A binder for this site on the YbaB/EbfC family DNA-binding protein from Actinomadura faces a chemical problem: it has to cover an extended, largely helical surface where leucine, valine, methionine and tryptophan mingle with polar and charged side chains.

The target sequence is: MDQDLPPAIADPDQWLRDQQGRAAAMKERADRAQQELAGSVTTLSSRDQAVTVTVNPGGVLQDLRLSPQAERMSGARLTAAIMETYRKACARSAARTVEIMSAVVGDDSEAMDLLRASLPPSEEDGDEHRPGR

The starting design, an 80-residue minibinder, is: DRQTAVRLVFNVPDAGGDEEYLAAAKAVAREQAEFFVDFIRTAFVLIYGDPAKEPADRIGVDVEHEPRPDGAIITATVYV

The predicted pose of the binder on its target:
């Protein structure tokens, strides 16, 4: 049903007014989505609050904060905590971006294919059940 | 090089060969396509984190029409 072209309308002036109304509705939807994208920078802390990262949807690390608790951790433990928190933040940011974009351009659009290729992997791509190597 | 990101198709009624009407219909189609351009640009800025790296010059809109016996088909295509 939503794949059919609208029926031809015999009145050309009404057709144009209808399209102008649809353009206004589309603008409202796109403006809302742009607002949500602007707020999609993700800040995530580790469970013990030792590490807090902020990432953008593309996986760029924009901020890294370490609490005094982190200063008491070994370098190996701190490195692991940073990488785990970063990975989770990137996955969360990417999932939110896909959600916002697909609501505007459609999940099966070529625009979504290009976007997904540019994003970090989602949380579901990880081997969360596998032991460490 | 450039790929189609969005394609909008409009079934335009017959206006008796009125070229000004067809131009107005194409303008509305372009307006709708331009909303997708603005949205995609915003997404690319967020992904790259640097507006200077945005591939804005690659994003474009083509609006074409194909005459039909009972009107026209307008296709507005957003390329990235």
């Amino acid at each position: 049903m939503d794949q059919d072209l609208p029926p031809a309308i015999a009145d050309p002036d009404q057709w144009l007014r209808d399209q102008q109304g649809r353009a206004a509705a589309m603008k409202e939807r796109a403006d809302r989505a742009q607002q949500e994208l602007a707020g999609s920078v993700t800040t995530l802390s580790s469970r013990d609050q030792a590490v807090t990262v902020t990432v953008n949807p593309g996986g760029v690390l924009q901020d890294l904060r370490l609490s005094p608790q982190a200063e008491r951790m070994s370098g190996a433990r701190l490195t692991a905590a940073i990488m785990e928190t970063y990975r989770k933040a990137c996955a969360r940011s990417a999932a939110r971006t896909v959600e916002i974009m697909s609501a505007v351009v459609g999940d099966d659009s070529e625009a979504m294919d290009l976007l997904r290729a540019s994003l970090p992997p989602s949380e579901e791509d990880g081997d969360e059940h596998r032991p460490g190597r | 090089d450039r790929q189609t990101a969005v394609r909008l198709v409009f079934n335009v009624p017959d206006a008796g060969g009125d070229e000004e009407y067809l131009a107005a219909a194409k303008a509305v189609a372009r307006e709708q396509a331009e909303f997708f351009v603005d949205f995609i640009r915003t997404a690319f800025v967020l992904i790259y984190g640097d507006p200077a790296k945005e591939p804005a010059d690659r994003i474009g809109v083509d609006v074409e029409h194909e005459p039909r016996p009972d009107g026209a088909i307008i296709t507005a295509t957003v390329y990235v």

The binder meets the target mainly through its first strand and first helix. Each step makes one or more replacements in the baseline, meaning the best design so far. All structures and outcomes here are computed, and none has been confirmed by experiment.

Problem: On the binder's first strand, F10 and V12 both rest against target W15. Does the F10T/V12W variant hold on to the target more tightly?

Solution: Seemingly not; its predicted grip loosens, and the baseline stays. The variant cannot be placed reliably, so its contacts are unknown. Threonine may cover W15 poorly, or the added tryptophan may crowd it, but the two effects cannot be separated.

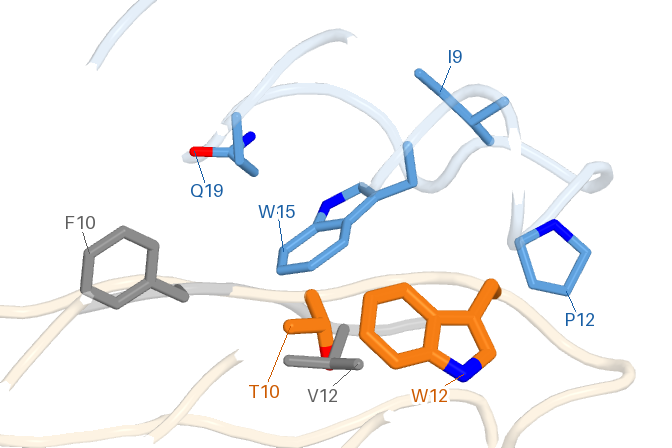
F10T/V12W is laid onto the earlier design's pose near target P12, W15 and Q19, with old side chains gray, new ones orange and target residues blue. Here and below, any dashes link polar atoms that lie close in one sampled model; only those that persist from model to model count as bonds in the text.

Problem: Binder V9, on the strand, has no lasting contact with the target, while A43, on the helix, touches target M101. How does V9A/A43E stack up against the baseline on binding?

Solution: Behind it, by prediction, so the pair is dropped. A9 makes no lasting contact either, and E43 still meets target M101. A charge beside that nonpolar side chain is plausibly costly, though trimming V9 could also weaken the binder's own fold.

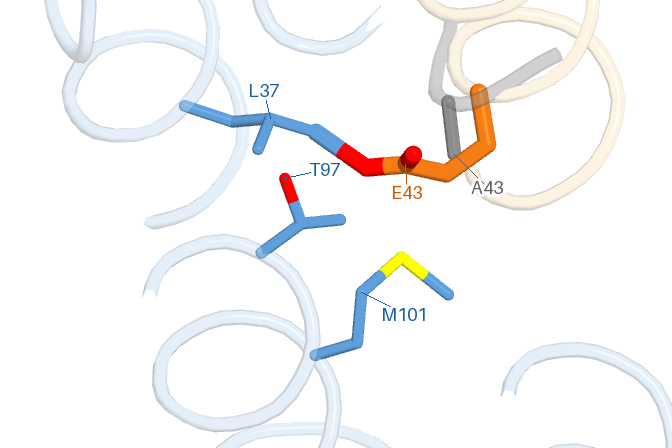
A43E is shown with target L37, T97 and M101.

Problem: The binder's helix lays F35 against target A23, M26 and K27. If you tried F35Y, what outcome for binding would you anticipate?

Solution: Essentially no change is predicted, and F35 stays. Tyrosine keeps the same partners, so its hydroxyl seems to add little. Elsewhere, binder F44 takes over from I47 in touching target L115, and binder Q32 leaves target M26.

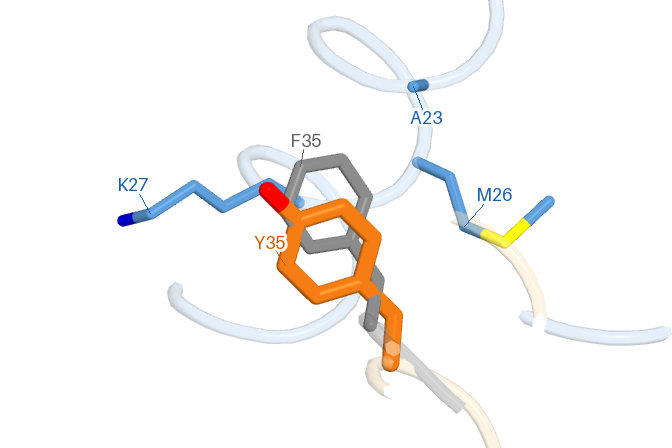
F35Y is shown with target A23, M26 and K27.

Problem: On the same helix, binder E31 only grazes target A23, while binder F36 sits against target M26 and V105. How would you rate E31A/F36Y against the baseline?

Solution: It probably matches the baseline, and is not kept. A31 has no persistent contact, and Y36 retains the partners of phenylalanine. This suggests that the glutamate contributes little and the extra hydroxyl is tolerated.

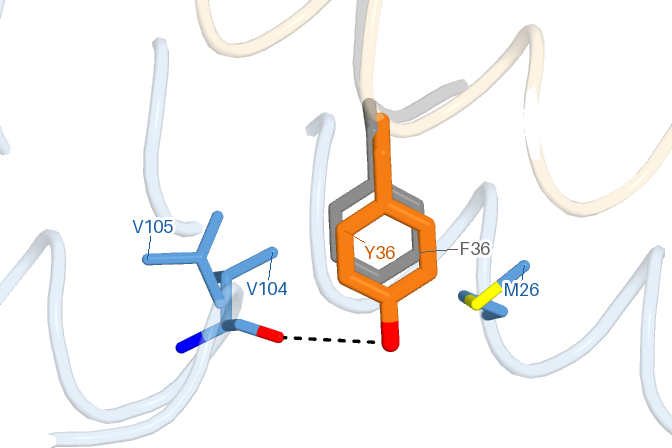
F36Y appears beside target M26, V104 and V105.

Problem: Y21, on the binder's helix, touches target P12 and L16 and forms a hydrogen bond to the backbone of P12. Does the Y21E variant grip the target more tightly?

Solution: Seemingly not; its predicted hold is far weaker, and Y21 remains. No trustworthy bound arrangement emerges. A likely reason is that a charged side chain cannot supply the nonpolar surface that the ring offers to proline and leucine.

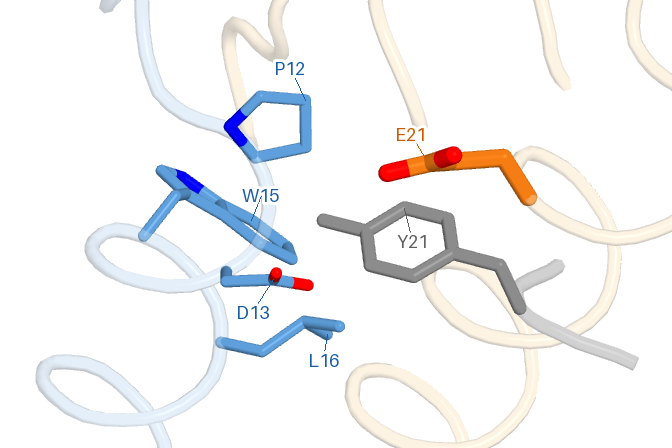
Y21E is shown with target P12, D13, W15 and L16.

Problem: Phenylalanine keeps the ring that binder Y21 sets against target P12 and L16, but lacks the hydroxyl that bonds to the P12 backbone. Where does Y21F stand relative to the baseline?

Solution: Roughly level in predicted binding, so the baseline is unchanged. F21 touches target P12 and W15, and binder F10 picks up target Q19. The hydrogen bond appears dispensable, which points to nonpolar contact as this position's main job.

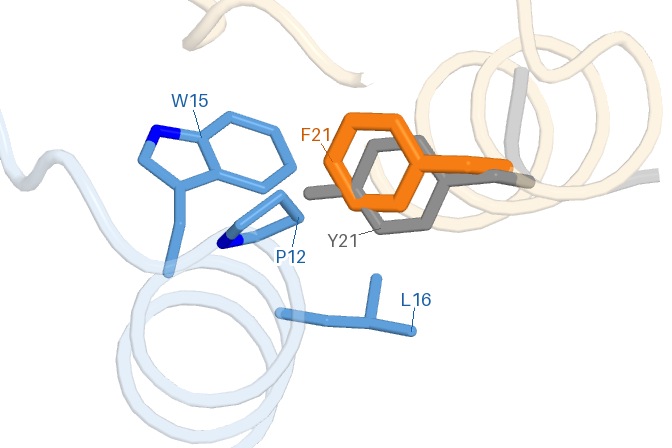
Y21F appears with target P12, W15 and L16.

Problem: F35I puts a branched aliphatic side chain where the binder's helix presents a ring to target A23, M26 and K27. What would you expect for binding?

Solution: An improvement is predicted, and F35I enters the baseline. I35 touches the same target residues, while binder I47 loses target L115, so the contacts do not explain the gain. Perhaps isoleucine fits against the target helix more comfortably than either aromatic ring.

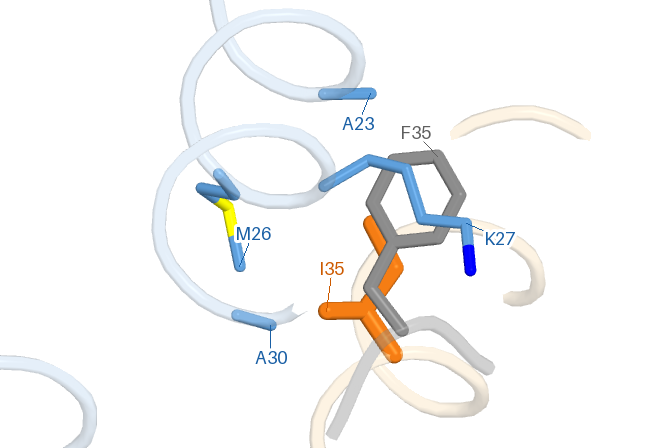
F35I is shown with target A23, M26, K27 and A30.

Problem: Binder A5, on the strand, touches target A111, and binder Y48, on the helix, just brushes target S118. How does A5L/Y48F affect the design?

Solution: It probably outperforms the baseline, and both replacements carry forward. L5 touches target A111 and makes backbone-to-backbone hydrogen bonds with E110 and A111. F48 lies against target L115, S118 and L119. Binder F36 also gains target V104, while binder I47 loses target L119. A better seated strand and a less polar ring among the leucines could each help, but neither can be credited alone.

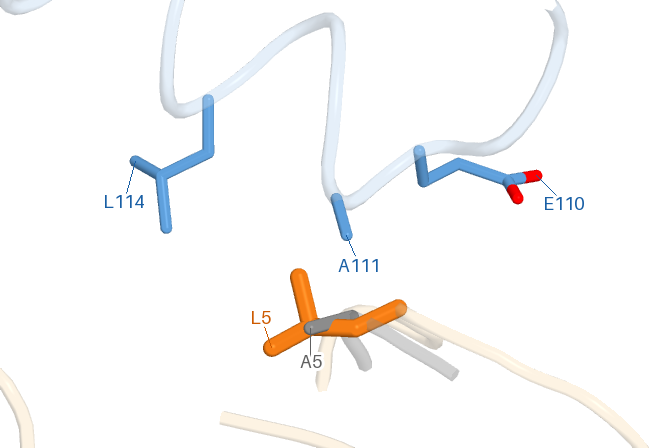
A5L appears beside target E110, A111 and L114.

Problem: Q32, on the binder's helix, forms hydrogen bonds to the side chain and backbone of target Q19 and touches target A23 and M26. Does the Q32R variant hold on more firmly?

Solution: Seemingly not; its modelled grip stays similar, and Q32 is retained. Arginine still bonds to target Q19 and touches A23, but gives up the backbone bond and M26, while binder F36 loses target V104. Either long polar side chain apparently serves here.

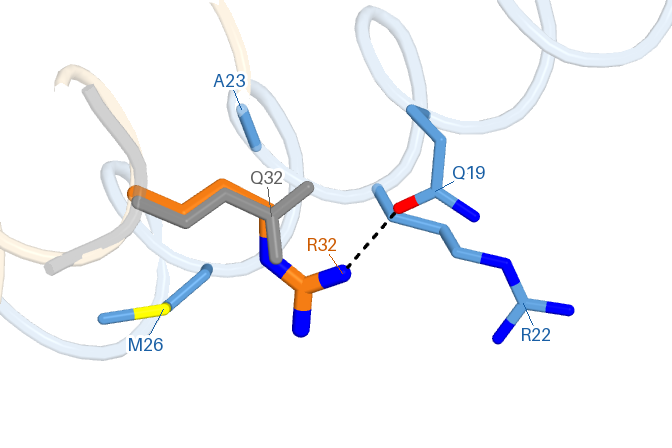
Q32R is shown with target Q19, R22, A23 and M26.

Problem: Binder F36 now reaches from the helix to target M26, V104 and V105. How does F36W compare with the baseline on binding?

Solution: It falls behind in the prediction and is set aside. W36 keeps those partners and binder L5 gains target L114, but binder Q32 loses its hydrogen bond to the side chain of target Q19. The larger ring may nudge the helices out of their best fit.

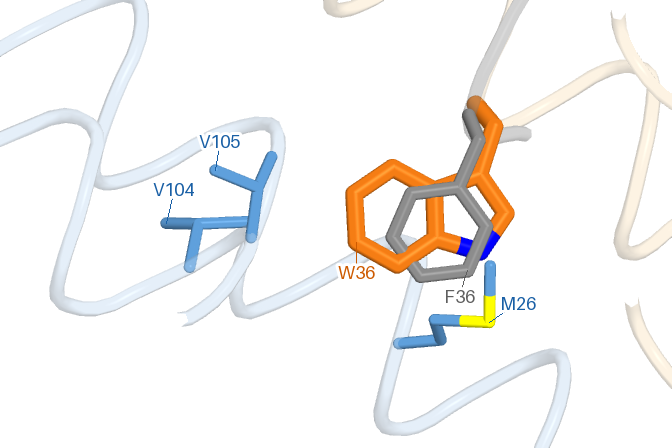
F36W appears with target M26, V104 and V105.

Problem: Binder I40 touches target V105, one helical turn from where binder F36 meets target M26, V104 and V105. If you tried F36L/I40L, what would you anticipate?

Solution: An improvement in computed binding, so both leucines join the baseline. L36 touches only target M26, and L40 keeps V105. Binder V6 gains target V105 and binder I47 gains target M101 and L115, while binder F44 loses target L114. Less bulk mid-helix may let the surrounding residues settle closer, although each replacement's share is unknown.

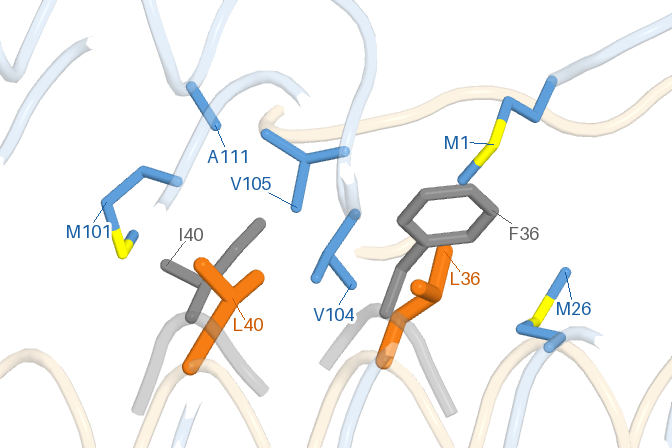
F36L/I40L is shown with target M26, M101, V104 and V105.

Problem: Binder V6, on the strand, contacts target V105, and binder F48, on the helix, contacts target L115 and S118. How would you judge V6I/F48L against the baseline?

Solution: It probably matches the baseline, which stays. I6 adds target A111, whereas L48 keeps only S118. Binder P13, L40 and F44 gain target A10, A111 and L114, respectively. Gains and losses may cancel, and a longer list of contacts need not mean a better design.

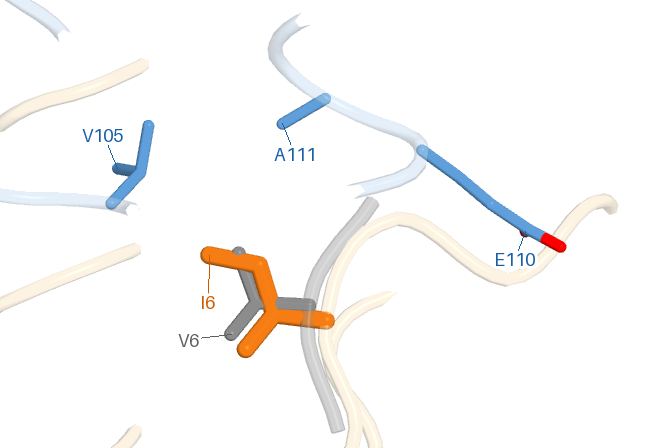
V6I appears beside target V105, E110 and A111.

Problem: R7, on the binder's strand, has no regular partner on the target, while binder Y21 touches target P12 and L16 and bonds to the P12 backbone. Does R7I/Y21M cling more tightly?

Solution: Seemingly not; the predicted grip is similar, and neither replacement is kept. I7 also lacks a steady partner. M21 covers target P12, W15 and L16, and binder A24 reaches L16 too. A sizeable nonpolar side chain seems sufficient at position 21, even without a ring.

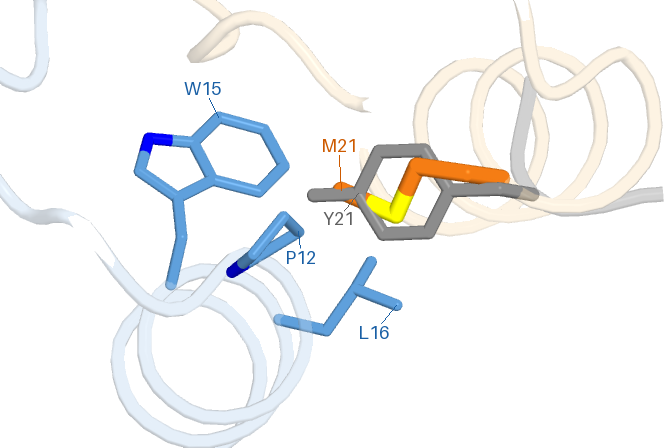
Y21M is shown with target P12, W15 and L16.

Problem: Along the binder's helix, L36 touches target M26, and I47 nestles among target L37, T97, M101 and L115. How does L36P/I47M measure up to the baseline?

Solution: It trails in predicted binding and is discarded. P36 still touches target M26, and M47 keeps all but L37. Binder F10, Q32 and F39 lose their contacts with target Q19, M26 and A30, respectively. Proline lacks the backbone hydrogen that a helix relies on, so distortion could explain these scattered losses, though methionine may contribute.

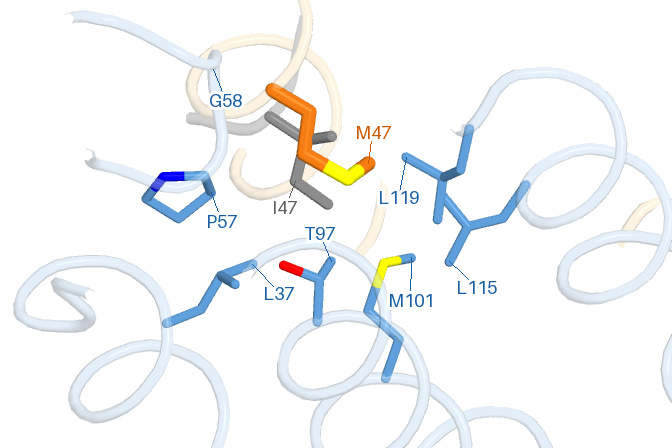
I47M appears among target L37, T97, M101 and L115.

Problem: Binder E31 skims target A23, while F39, further along the helix, is surrounded by target A30, A33, Q34, M101, V104 and V105. What would you expect from E31R/F39W?

Solution: A decline in predicted binding, leaving the baseline as it is. R31 makes no lasting contact. W39 gains a hydrogen bond to the backbone of target A30 but loses Q34, and binder L40 comes off target V105. Tryptophan may be too large for this pocket, although an effect of the charge reversal cannot be excluded.

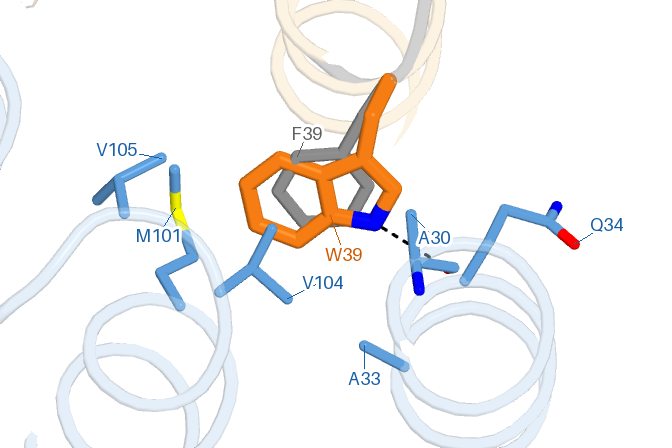
F39W is shown with target A30, A33, Q34, M101, V104 and V105.

Problem: L5, on the binder's strand, touches target A111 and pairs with the backbone of E110 and A111. Y21, on its helix, bonds to target P12 and covers P12 and L16. How does L5Y/Y21A affect the design?

Solution: It probably underperforms the baseline and is not adopted. Y5 keeps its position's contacts and adds target L114, but A21 has no stable contact. Binder V6, A15 and I47 lose target V105, P12 and L115, respectively, though I47 gains a backbone hydrogen bond with target G58. Alanine is plausibly too short to cover the patch around P12, but the tyrosine may also play a part.

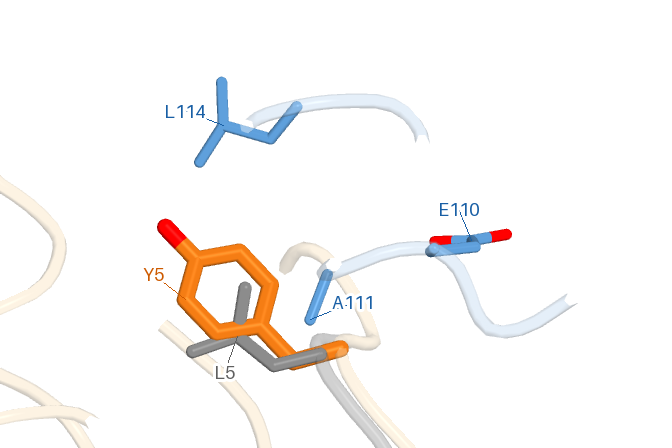
L5Y appears beside target E110, A111 and L114.

The best design overall carries A5L/F35I/F36L/I40L/Y48F. It is predicted to bind far better than the start, and its interface is modelled with confidence.

Its sequence is: DRQTLVRLVFNVPDAGGDEEYLAAAKAVAREQAEILVDFLRTAFVLIFGDPAKEPADRIGVDVEHEPRPDGAIITATVYV

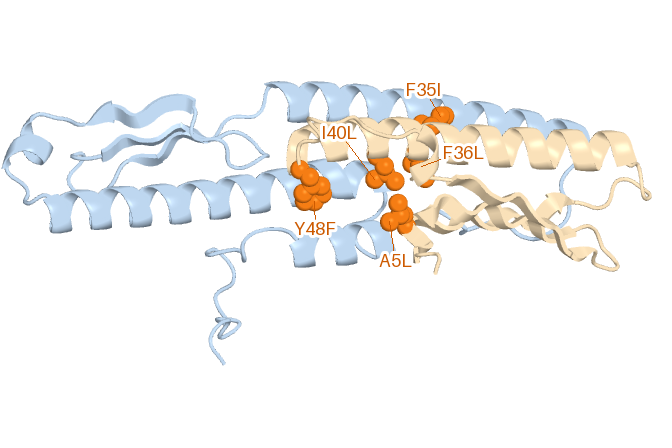
The whole final complex shows the target in pale blue and the binder in pale orange, with side chains that differ from the start as orange spheres.

For this target, the predictions favor a long nonpolar face with carefully sized side chains. At one end, binder F10, V12 and P13 gather around target W15, and position 21 needs a substantial, largely nonpolar residue by target P12: tyrosine, phenylalanine or, apparently, methionine. Binder position 32 supplies a hydrogen bond to target Q19 with either glutamine or arginine.

In the middle, the predictions favor isoleucine at binder position 35 and the leucine pair at 36 and 40, facing target M26 and V105, with F39 kept in its pocket. At the other end, they favor binder A43 and I47 against target M101, and L5 together with F48 along the target stretch from E110 to S118.

The clearest things to avoid are glutamate at binder position 21 and tryptophan at 36. Paired replacements also argue, less directly, against alanine at 21, proline within the helix, tryptophan at 39, a negative charge at 43 and reshaping the strand where it meets target W15.